# Mutating a minibinder against an IS200/IS605 family transposase

The starting design is an 89-residue minibinder that lays a helix and a set of strands against its target, an IS200/IS605 family transposase from Acidobacteriota, possibly a single domain of it.

Target sequence: MPQSLVKILVHVVFSTKNRVELIHPEIEAGLYAYINGIAENNRSKLIIGNGTPNHGHLLISIGKTIDISDLVGDIKRASSVWMKQHDKAFYWQEGYGAFSIGESQVPKVMKYIAEQKEHHATKDFKDEFLGLLRKYRIEYDERYVWD

Starting design: MSRREILKVLIEIAKELGEEAAGGETDVEMQISESAQGEAGEDPNTPIIIIVISKSFSILLFLQGNELLFFFYDKKTGKVESAEVKLKQ

Here is the predicted structure of the unmutated complex.
């Protein structure tokens, strides 16, 4: 697989108009899957997308050929059309937050976005990761393995 | 082991995890933090960030000091898995 340098990482935040709770759990995964496709069409990479019924949070690796305002504009416009197929009253609030992320901030932002809903690490996931650490002779403290 | 050796190993781990998650998917990319690859990379306070990205998933490995964080994000389901490990020094 090709390797490159970490590019510009941006934390994007936007909310539903008047903070109305319209992004329901049953359609939420579909929304972020659709946004992932929009990011790809704009030569950018969605690292994680998650949120609440009235907010969206994205961590995006921005491509060289697009500026952030164009990317966010495309995301909001196209996802609004997608959301209106599920709820005709849907609107995003005008504006958005976009914050460039330094390398040391990445895990904090990633964790913050992931925690917008409950998640769990499976035993199989942990066992596979620890198995790879052992395979490559990376020593770890068994008392300090957690999710 | 040295931080450069750890970086090389984490890259290999990320490749194995990415290949398994891809399941034959061909458009998989790895991004590695610039500071981890320079001379500053020997400083344990300099973060190592490795991101494996495709249309269907994202993997993030992050090491700073002896704290190793691992995230997997399934883009189709929205599922996130994570682990935190403290490495021995």
């Amino acid at each position: 697989m090709p390797q490159s340098l970490v590019k510009i990482l941006v934390h994007v935040v936007f909310s539903t108009k008047n903070r109305v709770e319209l992004i329901h759990p049953e359609i939420e995964a579909g929304l972020y899957a659709y946004i992932n496709g929009i990011a790809e069409n704009n030569r950018s990479k969605l690292i994680i997308g998650n949120g609440t019924p009235n907010h969206g949070h994205l961590l995006i690796s921005i491509g060289k050929t697009i500026d952030i305002s164009d990317l966010v504009g495309d995301i909001k416009r196209a996802s609004s059309v997608w959301m209106k197929q599920h709820d005709k009253a849907f609107y995003w609030q005008e504006g958005y937050g976009a914050f460039s992320i330094g390398e040391s901030q990445v895990p904090k932002v990633m964790k913050y976005i992931a925690e917008q809903k409950e998640h769990h690490a499976t035993k199989d996931f942990k066992d596979e990761f620890l198995g790879l650490l052992r395979k490559y002779r990376i020593e770890y403290d068994e008392r300090y393995v957690w999710d | 082991m040295s931080r450069r050796e750890i970086l090389k190993v984490l890259i290999e781990i990320a490749k194995e995890l990415g290949e398994e998650a891809a399941g034959g998917e061909t458009d998989v990319e790895m991004q590695i933090s610039e500071s981890a690859q320079g001379e500053a990379g020997e400083d344990p306070n300099t973060p190592i960030i490795i991101i494996v990205i495709s249309k269907s998933f994202s993997i993030l490995l992050f090491l700073q000091g002896n704290e190793l964080l691992f995230f997997f994000y399934d883009k189709k389901t929205g599922k996130v898995e994570s682990a935190e490990v403290k490495l021995k020094q």

The binder's first strand pairs with the target's N-terminal segment, and its fifth pairs with the C-terminal segment. Its first helix rests on target L132, L133 and Y136. The middle strands cover the target strand running from K45 to G49 and the helix bearing P107 and M110.

All structures and binding effects here are computed rather than measured, and may be mistaken. Each mutant is built on and compared with the working design, the best so far.

## E84I

Binder E84, on strand 5, forms a salt bridge with target K111, and both packs against and pairs backbones with target W146. Predicted affinity falls with isoleucine here. The W146 contacts survive, but an uncharged side chain cannot make the salt bridge, which is the likely cost.

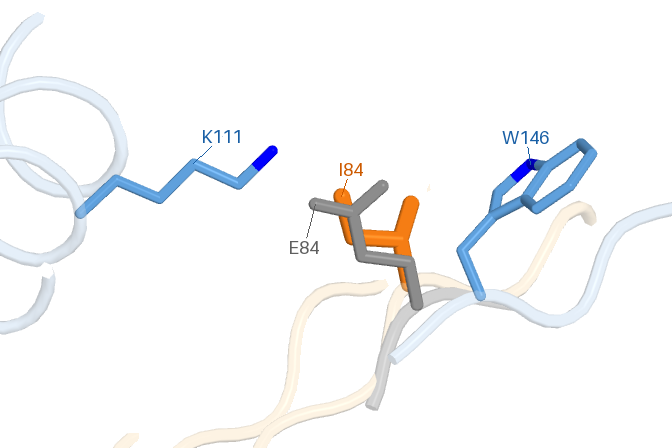
E84I beside target K111 and W146, with the old side chain gray, the new one orange and target residues blue. Here and below, any dashes link polar atoms that lie close in one sampled model; the text counts only contacts that most of the models share.

## K88R

Binder loop residue K88 pairs backbones with target E139 and lies against E139, Y140 and D141. Arginine leaves predicted binding essentially unchanged, and lysine stays. R88 keeps those contacts and adds a hydrogen bond to the Y140 backbone. Either long, positive side chain seems to suit this acidic stretch.

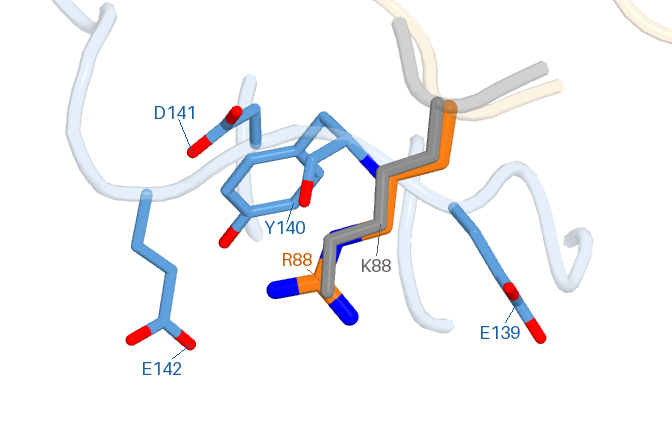
K88R with target E139, Y140, D141 and E142.

## L69N

On strand 4, binder L69 touches target P107. Predicted affinity holds about level with asparagine, which is not adopted. N69 still reaches P107, and binder F62 picks up target S104. A hydrophobic side chain appears unnecessary here.

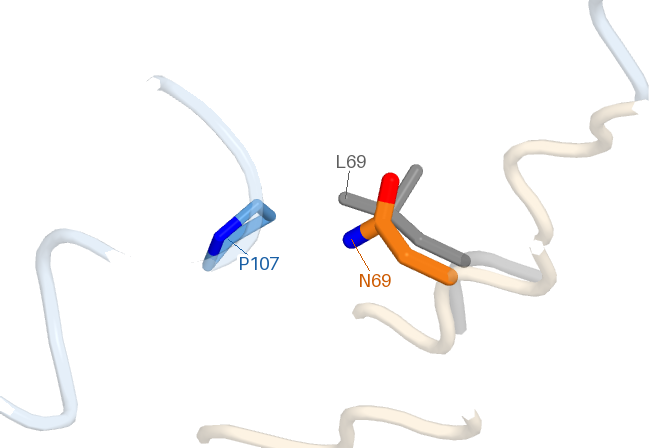
L69N next to target P107.

## E20K+I53V

Binder E20, on helix 1, sits near the like charge of target E128, while I53, on strand 2, rests against target K45. Predicted binding is stronger, and the pair enters the working design.

K20 forms a salt bridge with target D124 and packs against F125 and E128; V53 keeps the K45 contact. Trading repulsion for attraction is a plausible explanation, though neither mutation is tested alone.

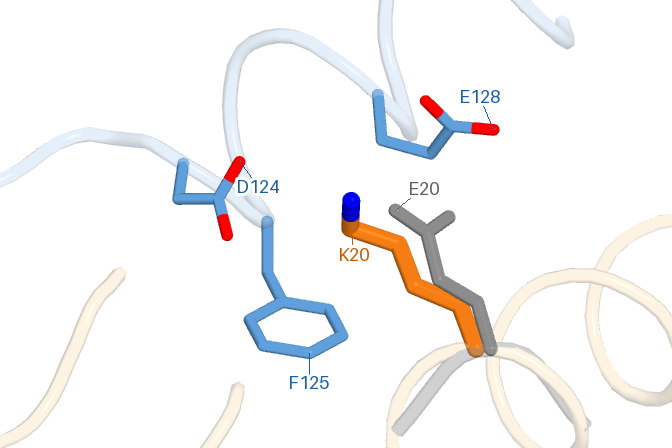
E20K with target D124, F125 and E128.

## F72A

Binder F72, on strand 4, leans on target F125. Cutting it back to alanine makes little difference to predicted affinity, and phenylalanine stays. A72 still touches F125. Binder V80 gains target I48, while binder L17 loses target E128 and F129. The ring apparently adds little to this interface.

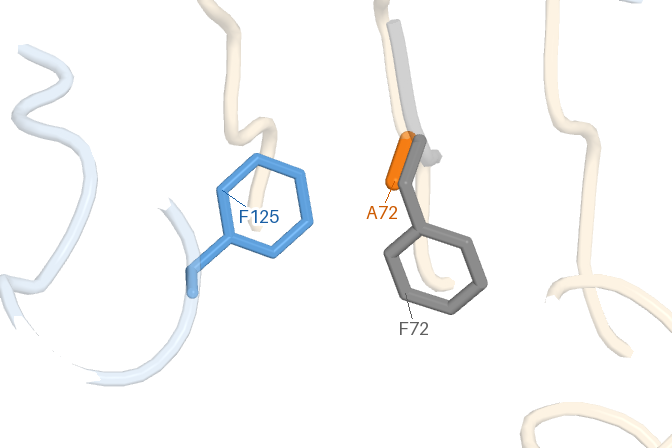
F72A beside target F125.

## F62H

In the working design, binder F62 on strand 3 contacts target S104 and P107. With histidine, predicted affinity rises, and the mutation is carried forward.

H62 keeps only P107, and the binder shifts on the target. Binder V9 and E12 leave target Y136, and V9 also leaves I138. Binder S33 gains target E103, and binder D27 forms a salt bridge with target K45, although it also nears the like charge of E40. The benefit may come from this new seating more than from any bond made by histidine.

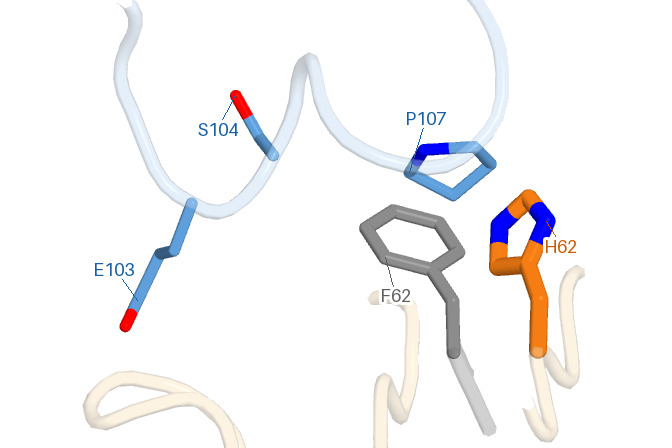
F62H with target E103, S104 and P107.

## I51D

Binder I51, on strand 2, makes a hydrophobic contact with target V106. Aspartate makes predicted binding far weaker, and is dropped. The V106 contact gives way to a negative charge near target E103, and binder S33 and E34 both lose their hold on E103. Lost packing and charge repulsion probably compound each other.

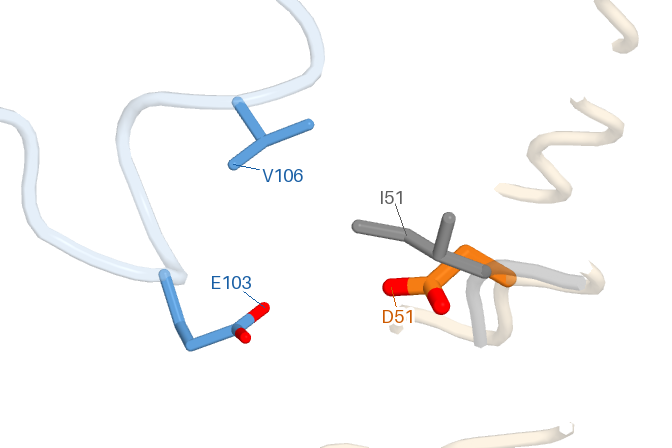
I51D with target E103 and V106.

## L69S

In the current pose, binder L69 has no consistent contact with the target. Predicted affinity rises with serine, which joins the working design. S69 makes no lasting contact either, so the interface does not explain the gain. Asparagine was neutral in the earlier pose, so polarity alone is not an established reason.

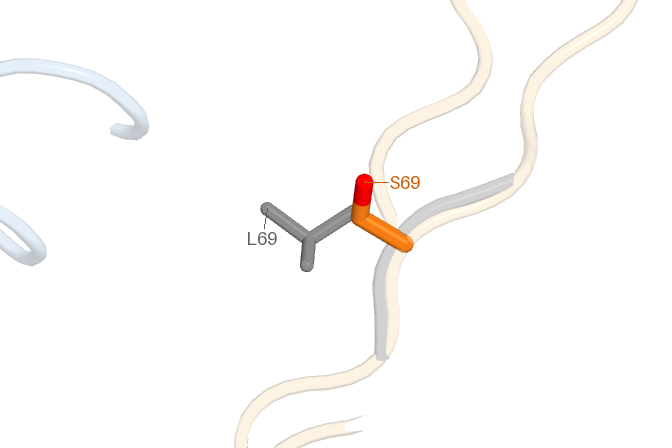
L69S, with no target residue near enough to be drawn.

## Q31M+F71N

Binder Q31, on strand 1, touches target K7 and hydrogen-bonds to target S61. Binder F71, on strand 4, packs against target I48, M110 and A114. Predicted affinity falls sharply, and the pair is discarded.

M31 touches S61 without the hydrogen bond, and N71 only grazes M110. The binder moves, and its V9 and E12 regain target Y136. Removing a ring from a hydrophobic patch and losing a polar bond could both hurt; their shares cannot be separated.

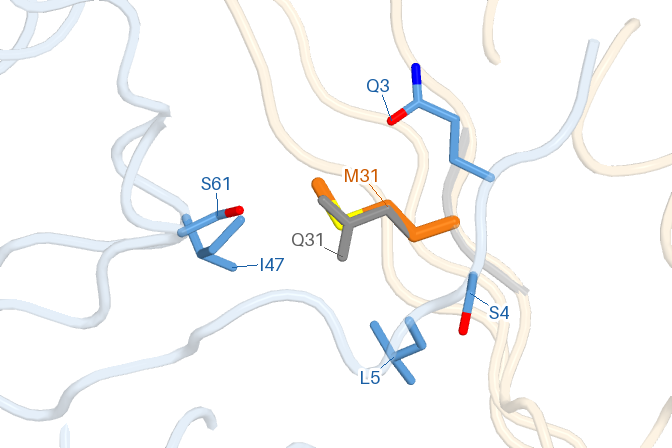
Q31M with target Q3, S4, L5, I47 and S61, the old binder overlaid on the new pose.

## E34Q

Binder loop residue E34 hydrogen-bonds to target E103 through its backbone. Predicted binding is much the same with glutamine, so glutamate stays. Q34 preserves that bond, though neighboring binder S35 loses its own. The charge at this position seems to matter little.

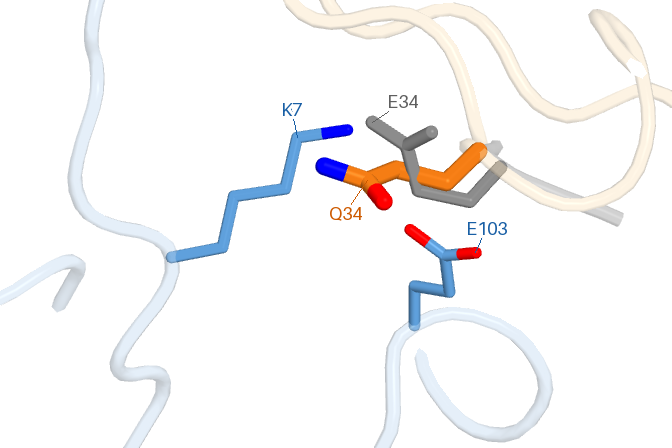
E34Q with target K7 and E103.

## L60A

Binder L60, on strand 3, sits against target P107 and M110. Alanine gives weaker predicted binding and is not kept. A60 touches only M110, and the pose shifts, with binder F71 trading target I48 and A114 for K111. A methyl group is probably too small to support the packing against this helix.

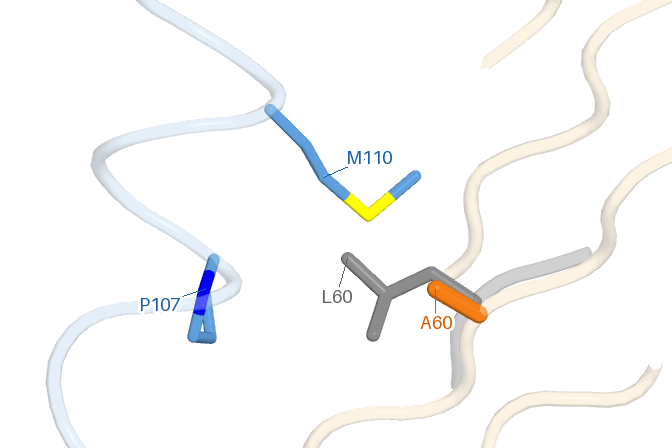
L60A with target P107 and M110.

## Y73F

Binder Y73, on strand 4, lies on target I47 and I48 and hydrogen-bonds to the backbone of target G49. Phenylalanine lacks only the hydroxyl, and predicted affinity falls steeply, so tyrosine stays. F73 retains just I48, and the binder changes position. The hydroxyl likely anchors the ring against the target strand.

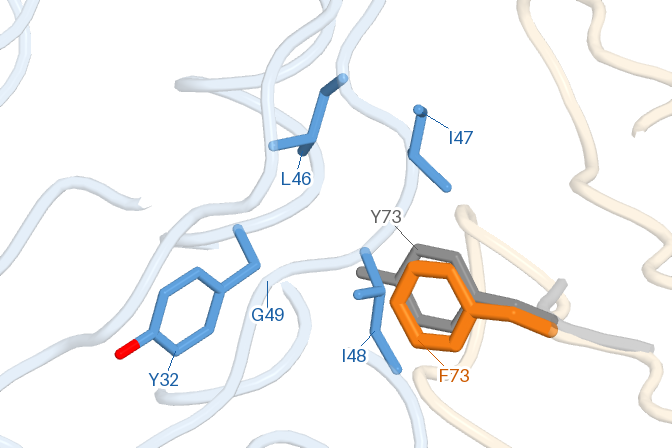
Y73F with target Y32, L46, I47, I48 and G49.

## S33Y+H62V

Binder S33, in a loop, touches target E103, and binder H62 touches target P107. The double mutant has weaker predicted binding and is set aside.

Y33 reaches target K7 and L9 as well as E103, and V62 keeps P107. However, binder E34 loses its bond to E103, I51 loses target V106, and F71 loses target I48. The added contacts may not make up for these losses, and either mutation could be responsible.

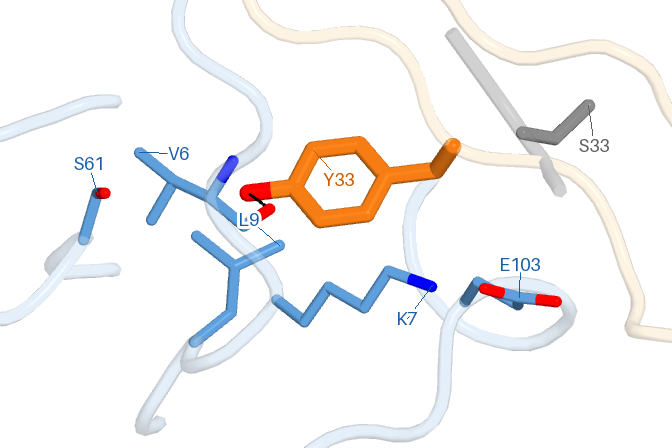
S33Y with target V6, K7, L9, S61 and E103.

## D27E+I49W

Binder loop residue D27 forms a salt bridge with target K45, close to the like charge of E40. Binder I49, on strand 2, contacts target S104 and P107. Predicted affinity falls, and neither mutation is retained.

E27 hardly reaches K45. W49 packs against target E103, V106 and P107 and hydrogen-bonds to the E103 backbone, while binder I51 loses V106 and F71 loses target I48. The lost salt bridge, crowding by tryptophan, or both may account for the decline.

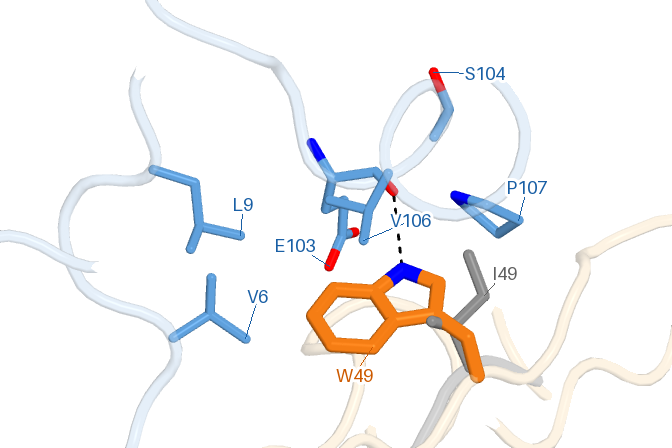
I49W with target V6, L9, E103, S104, V106 and P107.

## E34I+L60I

Binder E34 makes its backbone bond to target E103, and binder L60 covers target P107 and M110. With isoleucine at both, predicted binding is weaker, and the working design stands.

I34 has no stable target contact, binder S35 also lets go of E103, and I60 keeps only M110. Isoleucine branches close to the backbone, which might distort the loop or fit the helix less well; this mutant cannot tell which.

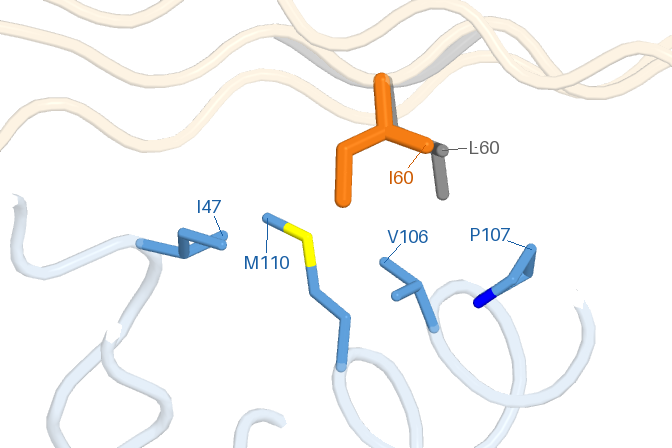
L60I with target I47, V106, P107 and M110.

## L60Y

Binder L60, in contact with target P107 and M110, now becomes tyrosine. Predicted affinity falls a long way, and leucine stays. Y60 keeps both contacts and adds target V106, but the pose shifts: binder I49 loses target S104, and I51 loses V106. The ring probably displaces its neighbors. Together with the alanine result, this suggests a space suited to leucine's size.

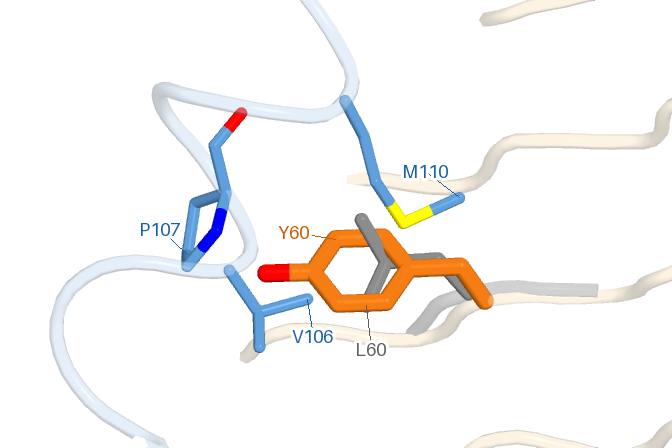
L60Y with target V106, P107 and M110.

## S35G+Y73E

The backbone of binder loop residue S35 bonds to target E103, while binder Y73 contacts target I47, I48 and the G49 backbone. Predicted binding is much weaker, and the pair is dropped.

The mutant has no reliable modelled placement, so its contacts cannot be read. Losing the tyrosine could be enough, given Y73F, but glycine may also loosen the loop.

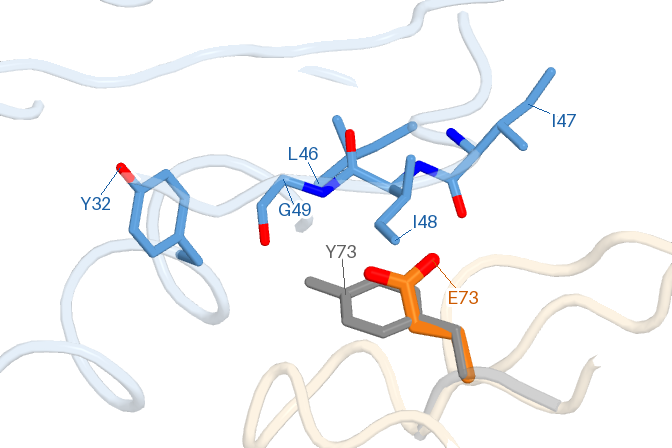
Y73E with target Y32, L46, I47, I48 and G49, the mutant overlaid on the earlier design's pose.

## The final design

The best design carries E20K, I53V, F62H and L69S. Its predicted binding is far stronger than that of the starting design, and its interface is modelled with confidence.

Final sequence: MSRREILKVLIEIAKELGEKAAGGETDVEMQISESAQGEAGEDPNTPIIIIVVSKSFSILLHLQGNELSFFFYDKKTGKVESAEVKLKQ

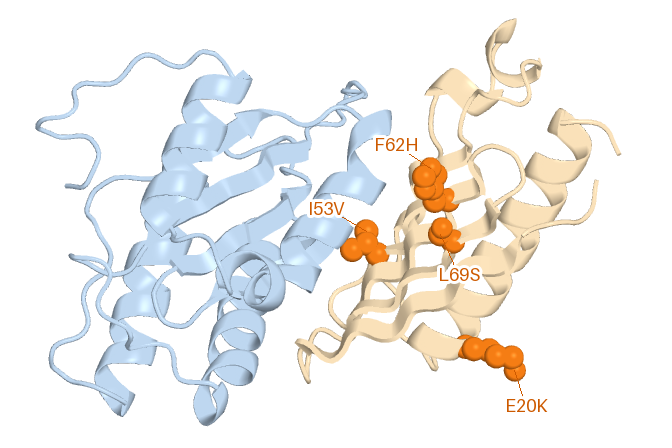
The final complex, with the target pale blue, the binder pale orange and side chains that differ from the start as orange spheres.

## What this target wants

The predictions favor a binder seated across the target's K45 to G49 strand and its E103 to A114 helix. The starting contacts with the target's C-terminal region are absent from the final interface, as is the K20 salt bridge.

The clearest preferences are binder tyrosine at 73, bonding to the target G49 backbone; leucine at 60, against target P107 and M110; and a hydrophobic residue such as isoleucine at 51, against target V106. Histidine is favored over phenylalanine at 62, and serine over leucine at 69, for less evident reasons.

Paired mutations give more tentative support to binder F71 on target I48, M110 and A114, to Q31 bonding with target S61, and to D27 pairing with target K45. They also point to modest side chains at binder 33 and 49, and a loop at 34 and 35 whose backbone can reach target E103.

The predictions disfavor a negative charge at binder 51, removing the hydroxyl at 73, and either shrinking or enlarging 60. Bulky side chains that gain contacts while their neighbors lose them are also best avoided.